Our target is a bacterial protein containing a DRTGG domain. The site is a largely helical surface, where exposed hydrophobic side chains lie among polar and charged ones, with loops alongside.

Here is the target sequence: MRLSEVKRILKAQVATGEDRLDMEIMAGAGGDLMSDILRGPKEGVLLLSGLNNIQSVRTAVIAGASALILVRDKIPDDDMKDQARENGLPLLTTPFTMFTACGRLFSAGLRGVEKKRPE

We start from this 71-residue minibinder: SNLSPAARAAVRRALVQIPQYFRDSVRAERRRYRERYGDTPSLEAHMRAFRRLLRADLRRYRARVRRRLAQ

Computed backbone of the complex, before any changes:
């Protein structure tokens, strides 16, 4: 799923990284604690967060996330946007709550970060 | 692809900031845990696990960043 489709599904605004909307997103993760997000590499993973602060951006960068989405129409400040841009991390916002944002993406076929199980 | 001079400088600044990022992250996670769960005996066990996860991620991040600078 391309990040441009994620933007459409979430009715999202781009805070920074408009030039990266063709990026492929392989999975999504959201959480209230950074410890839930920091489990392993996040290449190809979209992160959803309710934390409108510089630490959330830094954590997404450190984890290697492909994009960061702020829920509930949170407005990132200039420091957050500068850090995201400097690290090539797309930063978007959505009016939806965490549950609704995750649910809309999951219904559109985006998978979670769970390890594959033998079928 | 090769990093621009500005991108190389930004990556070097990020590496220098890792100790401060570690301290800030530990402080923020402790605060968020307390806000959600209160002061419980599990706080310190959580913080030990969090520091381990964060150190592991920072090691991987350092490796990724150093590879980018070497290109």
């Amino acid at each position: 799923m391309r990040l441009s489709e994620v933007k459409r599904i979430l009715k999202a605004q781009v805070a920074t990284g408009e030039d990266r909307l063709d990026m492929e997103i392989m999975a999504g993760a959201g959480g209230d604690l950074m410890s839930d997000i920091l489990r392993g590499p996040k290449e190809g993973v979209l992160l959803l967060s309710g934390l409108n602060n510089i630490q959330s951006v830094r954590t997404a960068v450190i984890a290697g996330a492909s994009a960061l989405i702020l829920v509930r129409d949170k407005i990132p400040d200039d420091d957050m946007k500068d850090q995201a841009r400097e690290n090539g991390l797309p930063l978007l916002t959505t009016p939806f709550t965490m549950f609704t944002a995750c649910g809309r993406l999951f219904s559109a076929g985006l998978r979670g970060v769970e390890k594959k199980r033998p079928e | 692809s090769n990093l621009s001079p500005a991108a190389r400088a930004a990556v070097r600044r990020a590496l220098v900031q890792i100790p401060q990022y570690f301290r800030d992250s530990v402080r923020a996670e402790r605060r968020r845990y307390r806000e959600r769960y209160g002061d419980t005996p599990s706080l310190e066990a959580h913080m030990r696990a969090f520091r381990r996860l964060l150190r592991a991620d920072l090691r991987r991040y350092r490796a990724r960043v150093r590879r980018r600078l070497a290109q």

Every structure here is a prediction, and every verdict on binding comes from scoring those predicted interfaces, with nothing measured.

The binder presents two helices. On helix 1, Y21 lies against target R58, T59 and I62, while E29, R32 and R36 reach the region around target D32 to S35 and L51. Helix 2 lays F50, L53, L54, D57, L58 and Y61 across target M34, S35, L38, V61 and I62. Mutations always refer to the binder. Each trial builds on the best design so far and is compared with it, and mutations carry forward only when I say so.

Trial 1 is S25M/R32Q, and predicted affinity rises. Serine had no steady contact, whereas methionine reaches target M34, T59 and I62, plausibly covering exposed hydrophobic surface. Glutamine gives up arginine's packing on target L51 and only grazes that area. Binder Y21 also loses its hydrogen bond to target T59. The methionine is the likelier contributor, though the two aren't tested separately. We keep both.

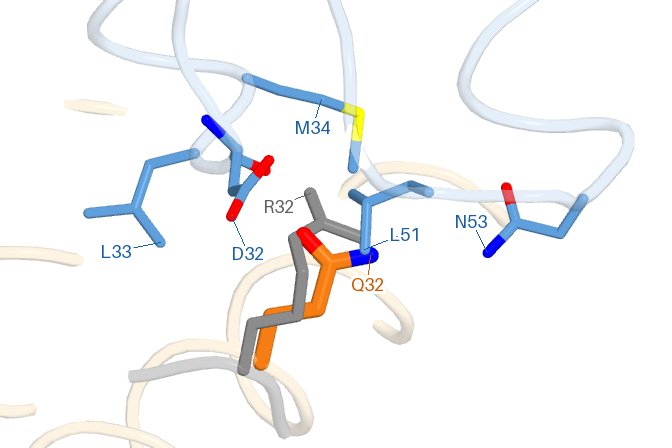
R32Q beside target D32, L33, M34, L51 and N53, with the old side chain gray, the new one orange and target residues blue. Each close-up shows one of several predicted models, with close polar atoms joined by dashes; the discussion ignores those that don't recur across predictions.

Trial 2, A49E/D57N, is predicted to bind far better. Glutamate forms a salt bridge with target R39, which alanine could not. Asparagine keeps aspartate's packing on target L38 and adds a hydrogen bond to its backbone. That makes chemical sense: an amide can donate to a backbone carbonyl, and it takes a charge away from a hydrophobic neighbor. Both mutations carry forward.

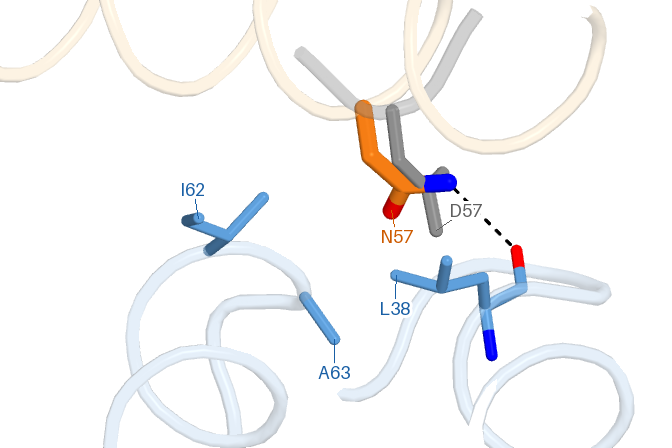
D57N with target L38, I62 and A63.

In trial 3, A28S/F50R/L53I, predicted binding is much weaker. Binder F50 covered target M34, S35 and L38, but arginine touches only S35. Isoleucine shifts from target S35 and R39 to L38, serine loses alanine's contact with target Q55, and the binder's E49 salt bridge disappears. I suspect that trading an aromatic ring for a charge is costly here.

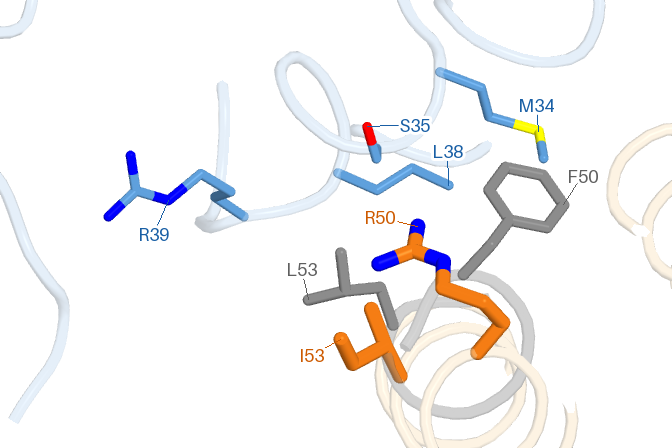
F50R and L53I with target M34, S35, L38 and R39.

Trial 4 brings R36K/R64W, which underperforms in silico. Lysine keeps the charge but loses the salt bridge to target D32. Binder R64 had paired with target E43 and donated hydrogen bonds to the backbone of target V61 and I62, and tryptophan replaces none of that.

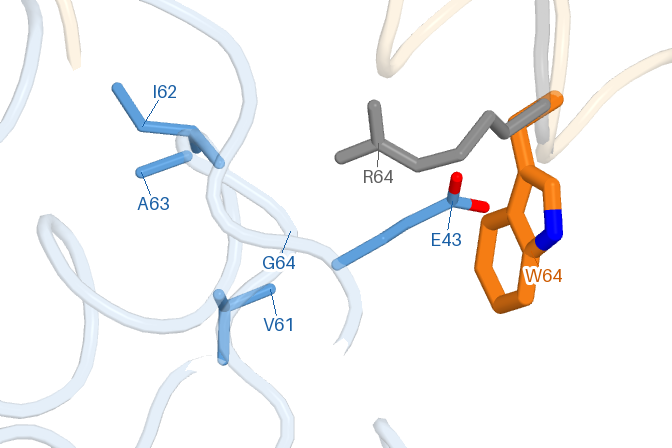
R64W with target E43, V61, I62, A63 and G64.

With M25L/M47I in trial 5, predicted affinity hardly moves. Leucine packs against target Q55 instead of R58, T59 and I62, and position 47 makes no steady contact either way. So methionine's exact contacts seem dispensable, at least when a similarly sized hydrophobe stands in. We stay with methionine.

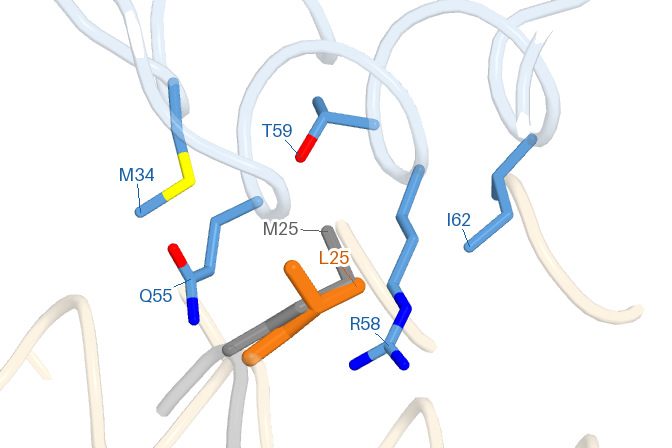
M25L with target M34, Q55, R58, T59 and I62.

For trial 6, Q32E/L53F/L58F, predicted affinity falls. Binder Q32 had been hydrogen bonding to the backbone of target D32. Glutamate loses that bond, perhaps because it cannot donate and faces a like charge. F53 exchanges target S35 for L38 while keeping R39, and F58 sits on target I62 just as leucine did, so the added bulk covers little new ground.

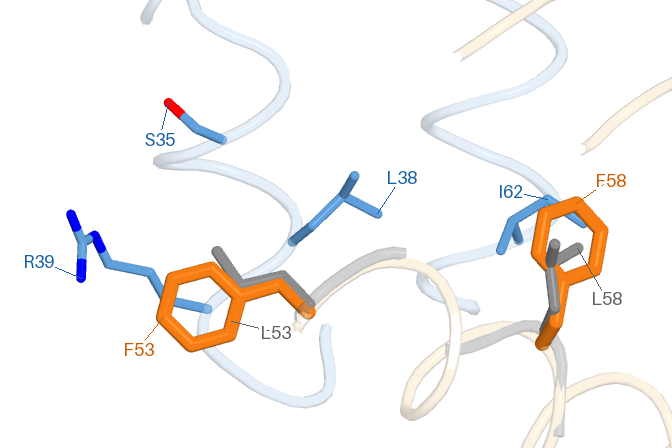
L53F and L58F with target S35, L38, R39 and I62.

Trial 7, Y21D/N57V, is predicted to bind about equally well. Tyrosine had packed on target R58 and hydrogen bonded to target Q83. Aspartate instead forms a salt bridge with R58, while binder D24 loses its own. Valine gives up the backbone hydrogen bond but packs on target L38 and I62. These exchanges may simply balance.

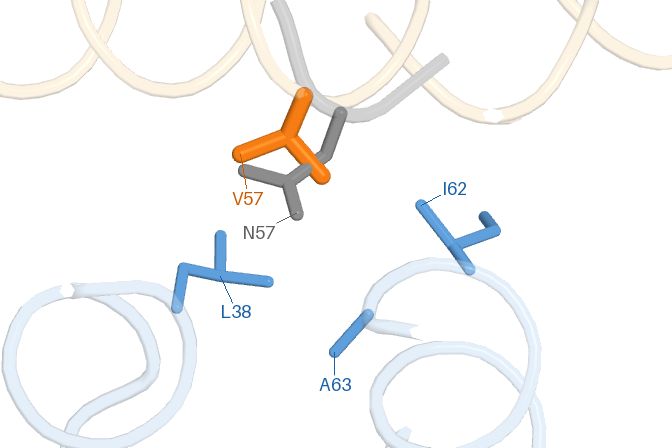
N57V with target L38, I62 and A63.

Trial 8 tries Y21T/E49A, and predicted binding is essentially unchanged. Threonine just brushes target I62, alanine drops the salt bridge to target R39, and binder D24 lets go of target R58. These interactions are apparently worth little, which suggests that D57N supplied much of the gain in trial 2.

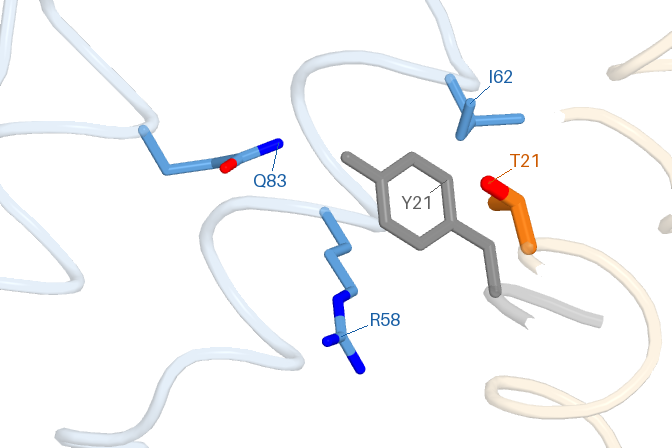
Y21T with target R58, I62 and Q83.

In trial 9, M25E/E49F/L58F is predicted to bind worse. Glutamate hydrogen bonds to target Q55 and T59, but also puts a charge against target I62, and the cost of shedding its water may outweigh those bonds. F49 packs on target R39 in place of the salt bridge. F58 still touches only target I62, and binder L54 loses target L38.

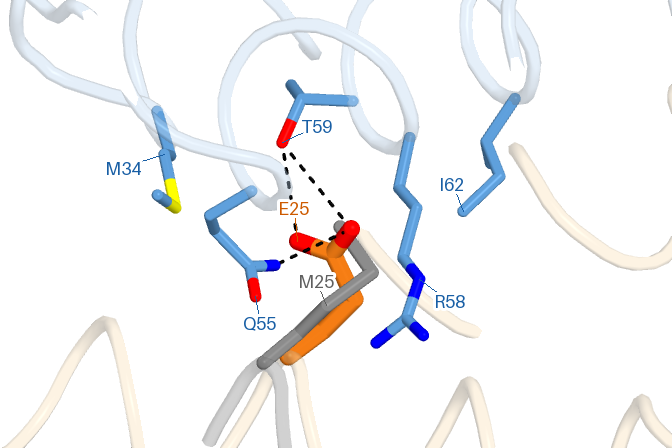
M25E with target M34, Q55, R58, T59 and I62.

Trial 10, A10H/N57F, underperforms in silico. Histidine rests on target E86, as alanine did. Phenylalanine spreads over target L38, G40 and A63 but forfeits the backbone hydrogen bond, while binder L53 and L54 lose target S35 and L38 respectively. Since valine was tolerated without that bond, the ring may be crowding its neighbors.

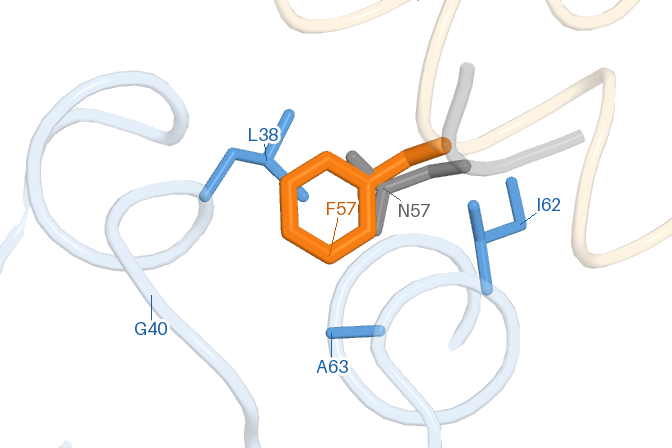
N57F with target L38, G40, I62 and A63.

With M25R/L58H in trial 11, predicted affinity falls sharply. Arginine packs on target M34 and Q55 and hydrogen bonds to target T59, but leaves target I62. Histidine still touches I62, though with a polar ring. Both mutations replace hydrophobic cover around that isoleucine, which probably explains the drop.

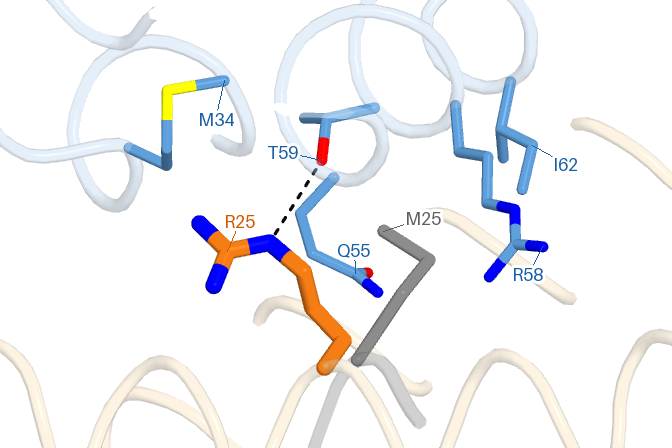
M25R with target M34, Q55, R58, T59 and I62.

Trial 12 is Y21N/E49A, and it performs on a par with the best design so far in silico. Asparagine only skims target R58 and I62, the hydrogen bond to target Q83 goes, and alanine again removes the bridge to target R39. As in trial 8, neither original side chain seems essential.

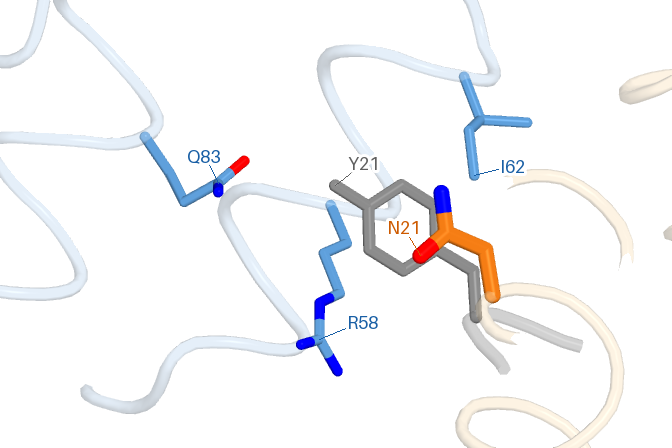
Y21N with target R58, I62 and Q83.

Trial 13, A28S/Y61D, gives far weaker predicted binding. This time serine keeps the contact with target Q55. Binder Y61 had packed on target V61 and I62 and hydrogen bonded to target N87, whereas aspartate retains only I62. A carboxylate on that hydrophobic surface is the likely problem, although A28S was also present in the large drop of trial 3.

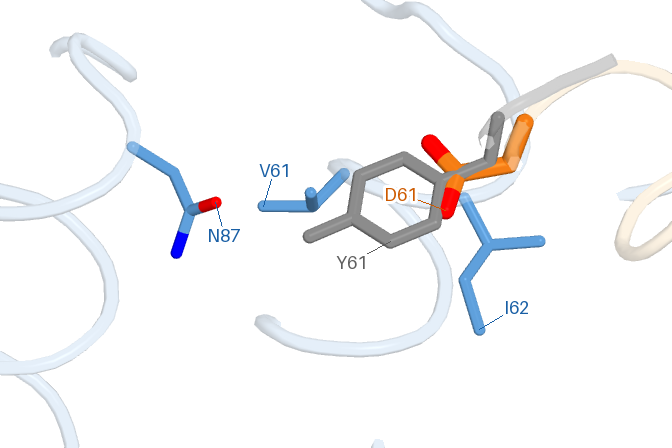
Y61D with target V61, I62 and N87.

In trial 14, V11G/E35R/R36L outperforms the best design so far in silico. Positions 11 and 35 have no steady target contact before or after. Leucine trades the salt bridge with target D32 for packing on target L33. Binder E29 also gains L33 and a hydrogen bond to the backbone of target M34, and binder M25 gains M34. Hydrophobic cover may suit this edge better than an exposed ion pair, but the mutations aren't separated. All three carry forward.

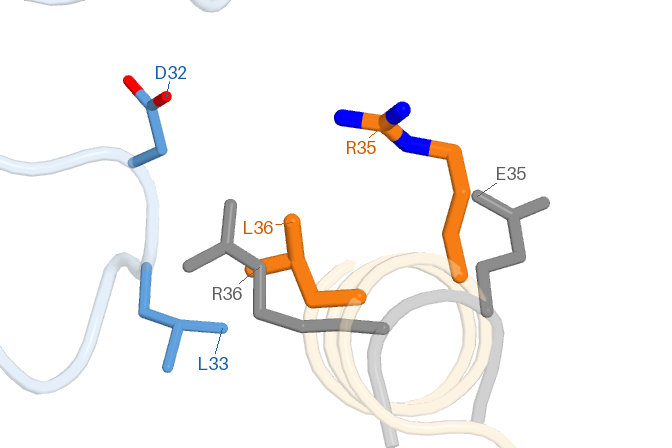
R36L and E35R with target D32 and L33.

For trial 15, Y21R/L58R, predicted binding is weaker. R21 packs on target R58, bringing like charges together, and binder D24 loses its salt bridge there. The arginine at binder position 58 abandons target I62. Repulsion and lost hydrophobic packing could both contribute.

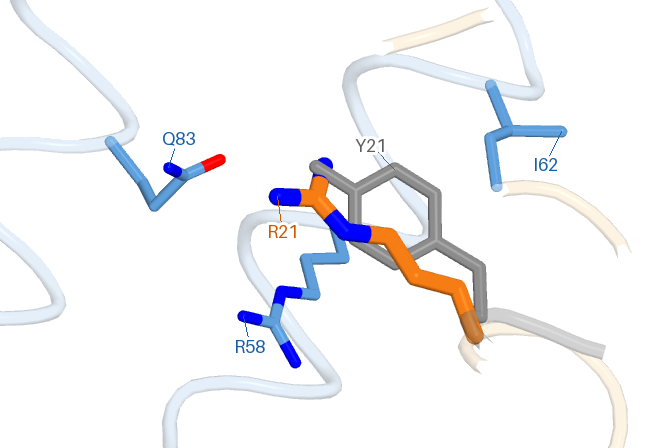
Y21R with target R58, I62 and Q83.

Trial 16 makes M25F/A28G, and predicted affinity falls. Phenylalanine keeps target M34 and I62 and exchanges target T59 for Q55 and R58. Glycine loses alanine's contact with Q55. The rigid ring may fit less well than a flexible chain, or glycine may loosen the helix.

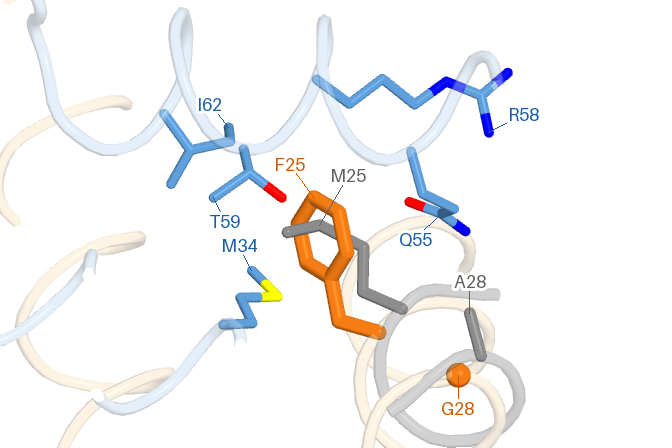
M25F and A28G with target M34, Q55, R58, T59 and I62.

Trial 17, R13K/F50V/N57R, is predicted to bind worse. Lysine loses arginine's salt bridge with target E86. Valine scarcely reaches target M34 and S35 and misses L38, all of which phenylalanine covered. R57 hydrogen bonds to the backbone of target L38 and G40, but approaches the like charge of target K42, and binder L54 comes off L38.

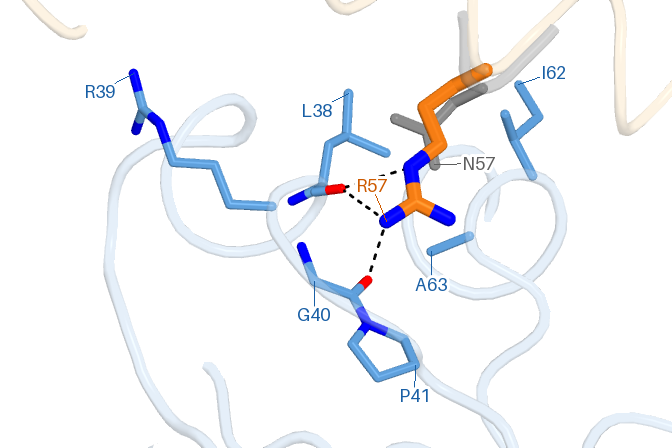
N57R with target L38, R39, G40, P41, I62 and A63.

With D24S/A28N/H46D in trial 18, the design underperforms in silico. Serine gives up the salt bridge to target R58, asparagine stays on target Q55, and aspartate loses histidine's faint contact with target L33 and S35. That bridge vanished without a net cost in trial 8, so the accompanying losses may matter more: binder M25 leaves target M34, and binder Q32 leaves target D32 and L33.

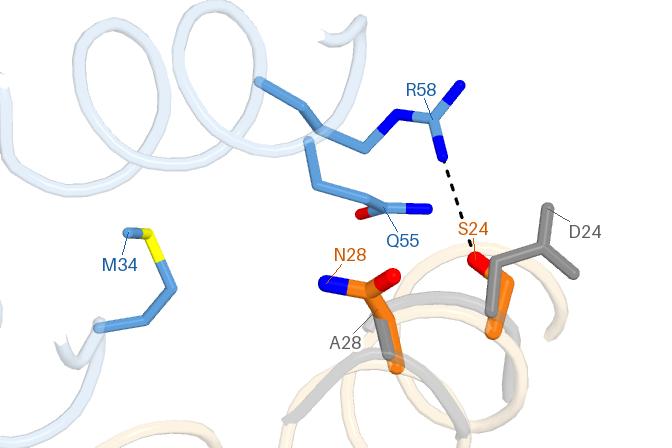
D24S and A28N with target M34, Q55 and R58.

In trial 19, F50Y/L53V/R64Y, predicted binding is weaker. Y50 keeps phenylalanine's partners, while valine moves from target S35 and R39 to L38. Y64 loses the hydrogen bonds to the backbone of target V61 and I62, as tryptophan did in trial 4. Binder M25 and E29 also stop packing on target M34, so several changes could share the blame.

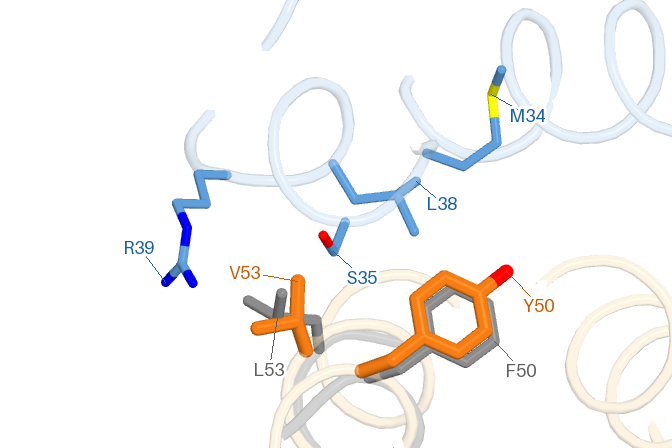
F50Y and L53V with target M34, S35, L38 and R39.

The best design overall is the one from trial 14, carrying V11G/S25M/R32Q/E35R/R36L/A49E/D57N. It is predicted to bind far better than the starting design, and its interface is modelled with confidence.

Here is its sequence: SNLSPAARAAGRRALVQIPQYFRDMVRAERRQYRRLYGDTPSLEAHMREFRRLLRANLRRYRARVRRRLAQ

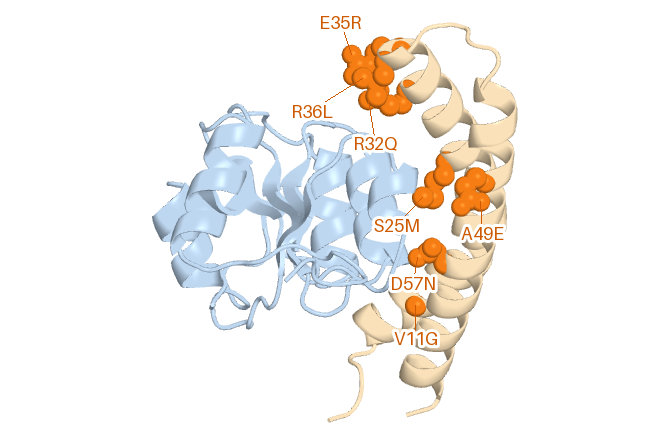
The final complex, with the target pale blue, the binder pale orange and side chains that differ from the start as orange spheres.

So what does this target want? The mutations came in groups, so these are inferences, but the predictions favor hydrophobic cover over target L33, M34, L38, V61 and I62. On the binder, that means methionine or leucine at 25, leucine at 36, phenylalanine at 50, leucines at 53, 54 and 58, and tyrosine at 61. Alanine at 28 fits against target Q55, and every design that replaced it fared worse.

Around that core, the predictions favor side chains that hydrogen bond to the target's backbone: binder E29 and Q32 near target D32 to S35, binder R64 at target V61 and I62, and binder N57 at target L38. A compact, neutral residue seems to be the main need at 57, since valine was tolerated too. Binder positions 21 and 49 look forgiving, and the E49 salt bridge isn't a steady feature of the final model.

The predictions argue against charges at binder positions 25, 50, 58 and 61, bulky residues at 57, aromatic rings at 25, 58 and 64, and a positive charge facing target R58.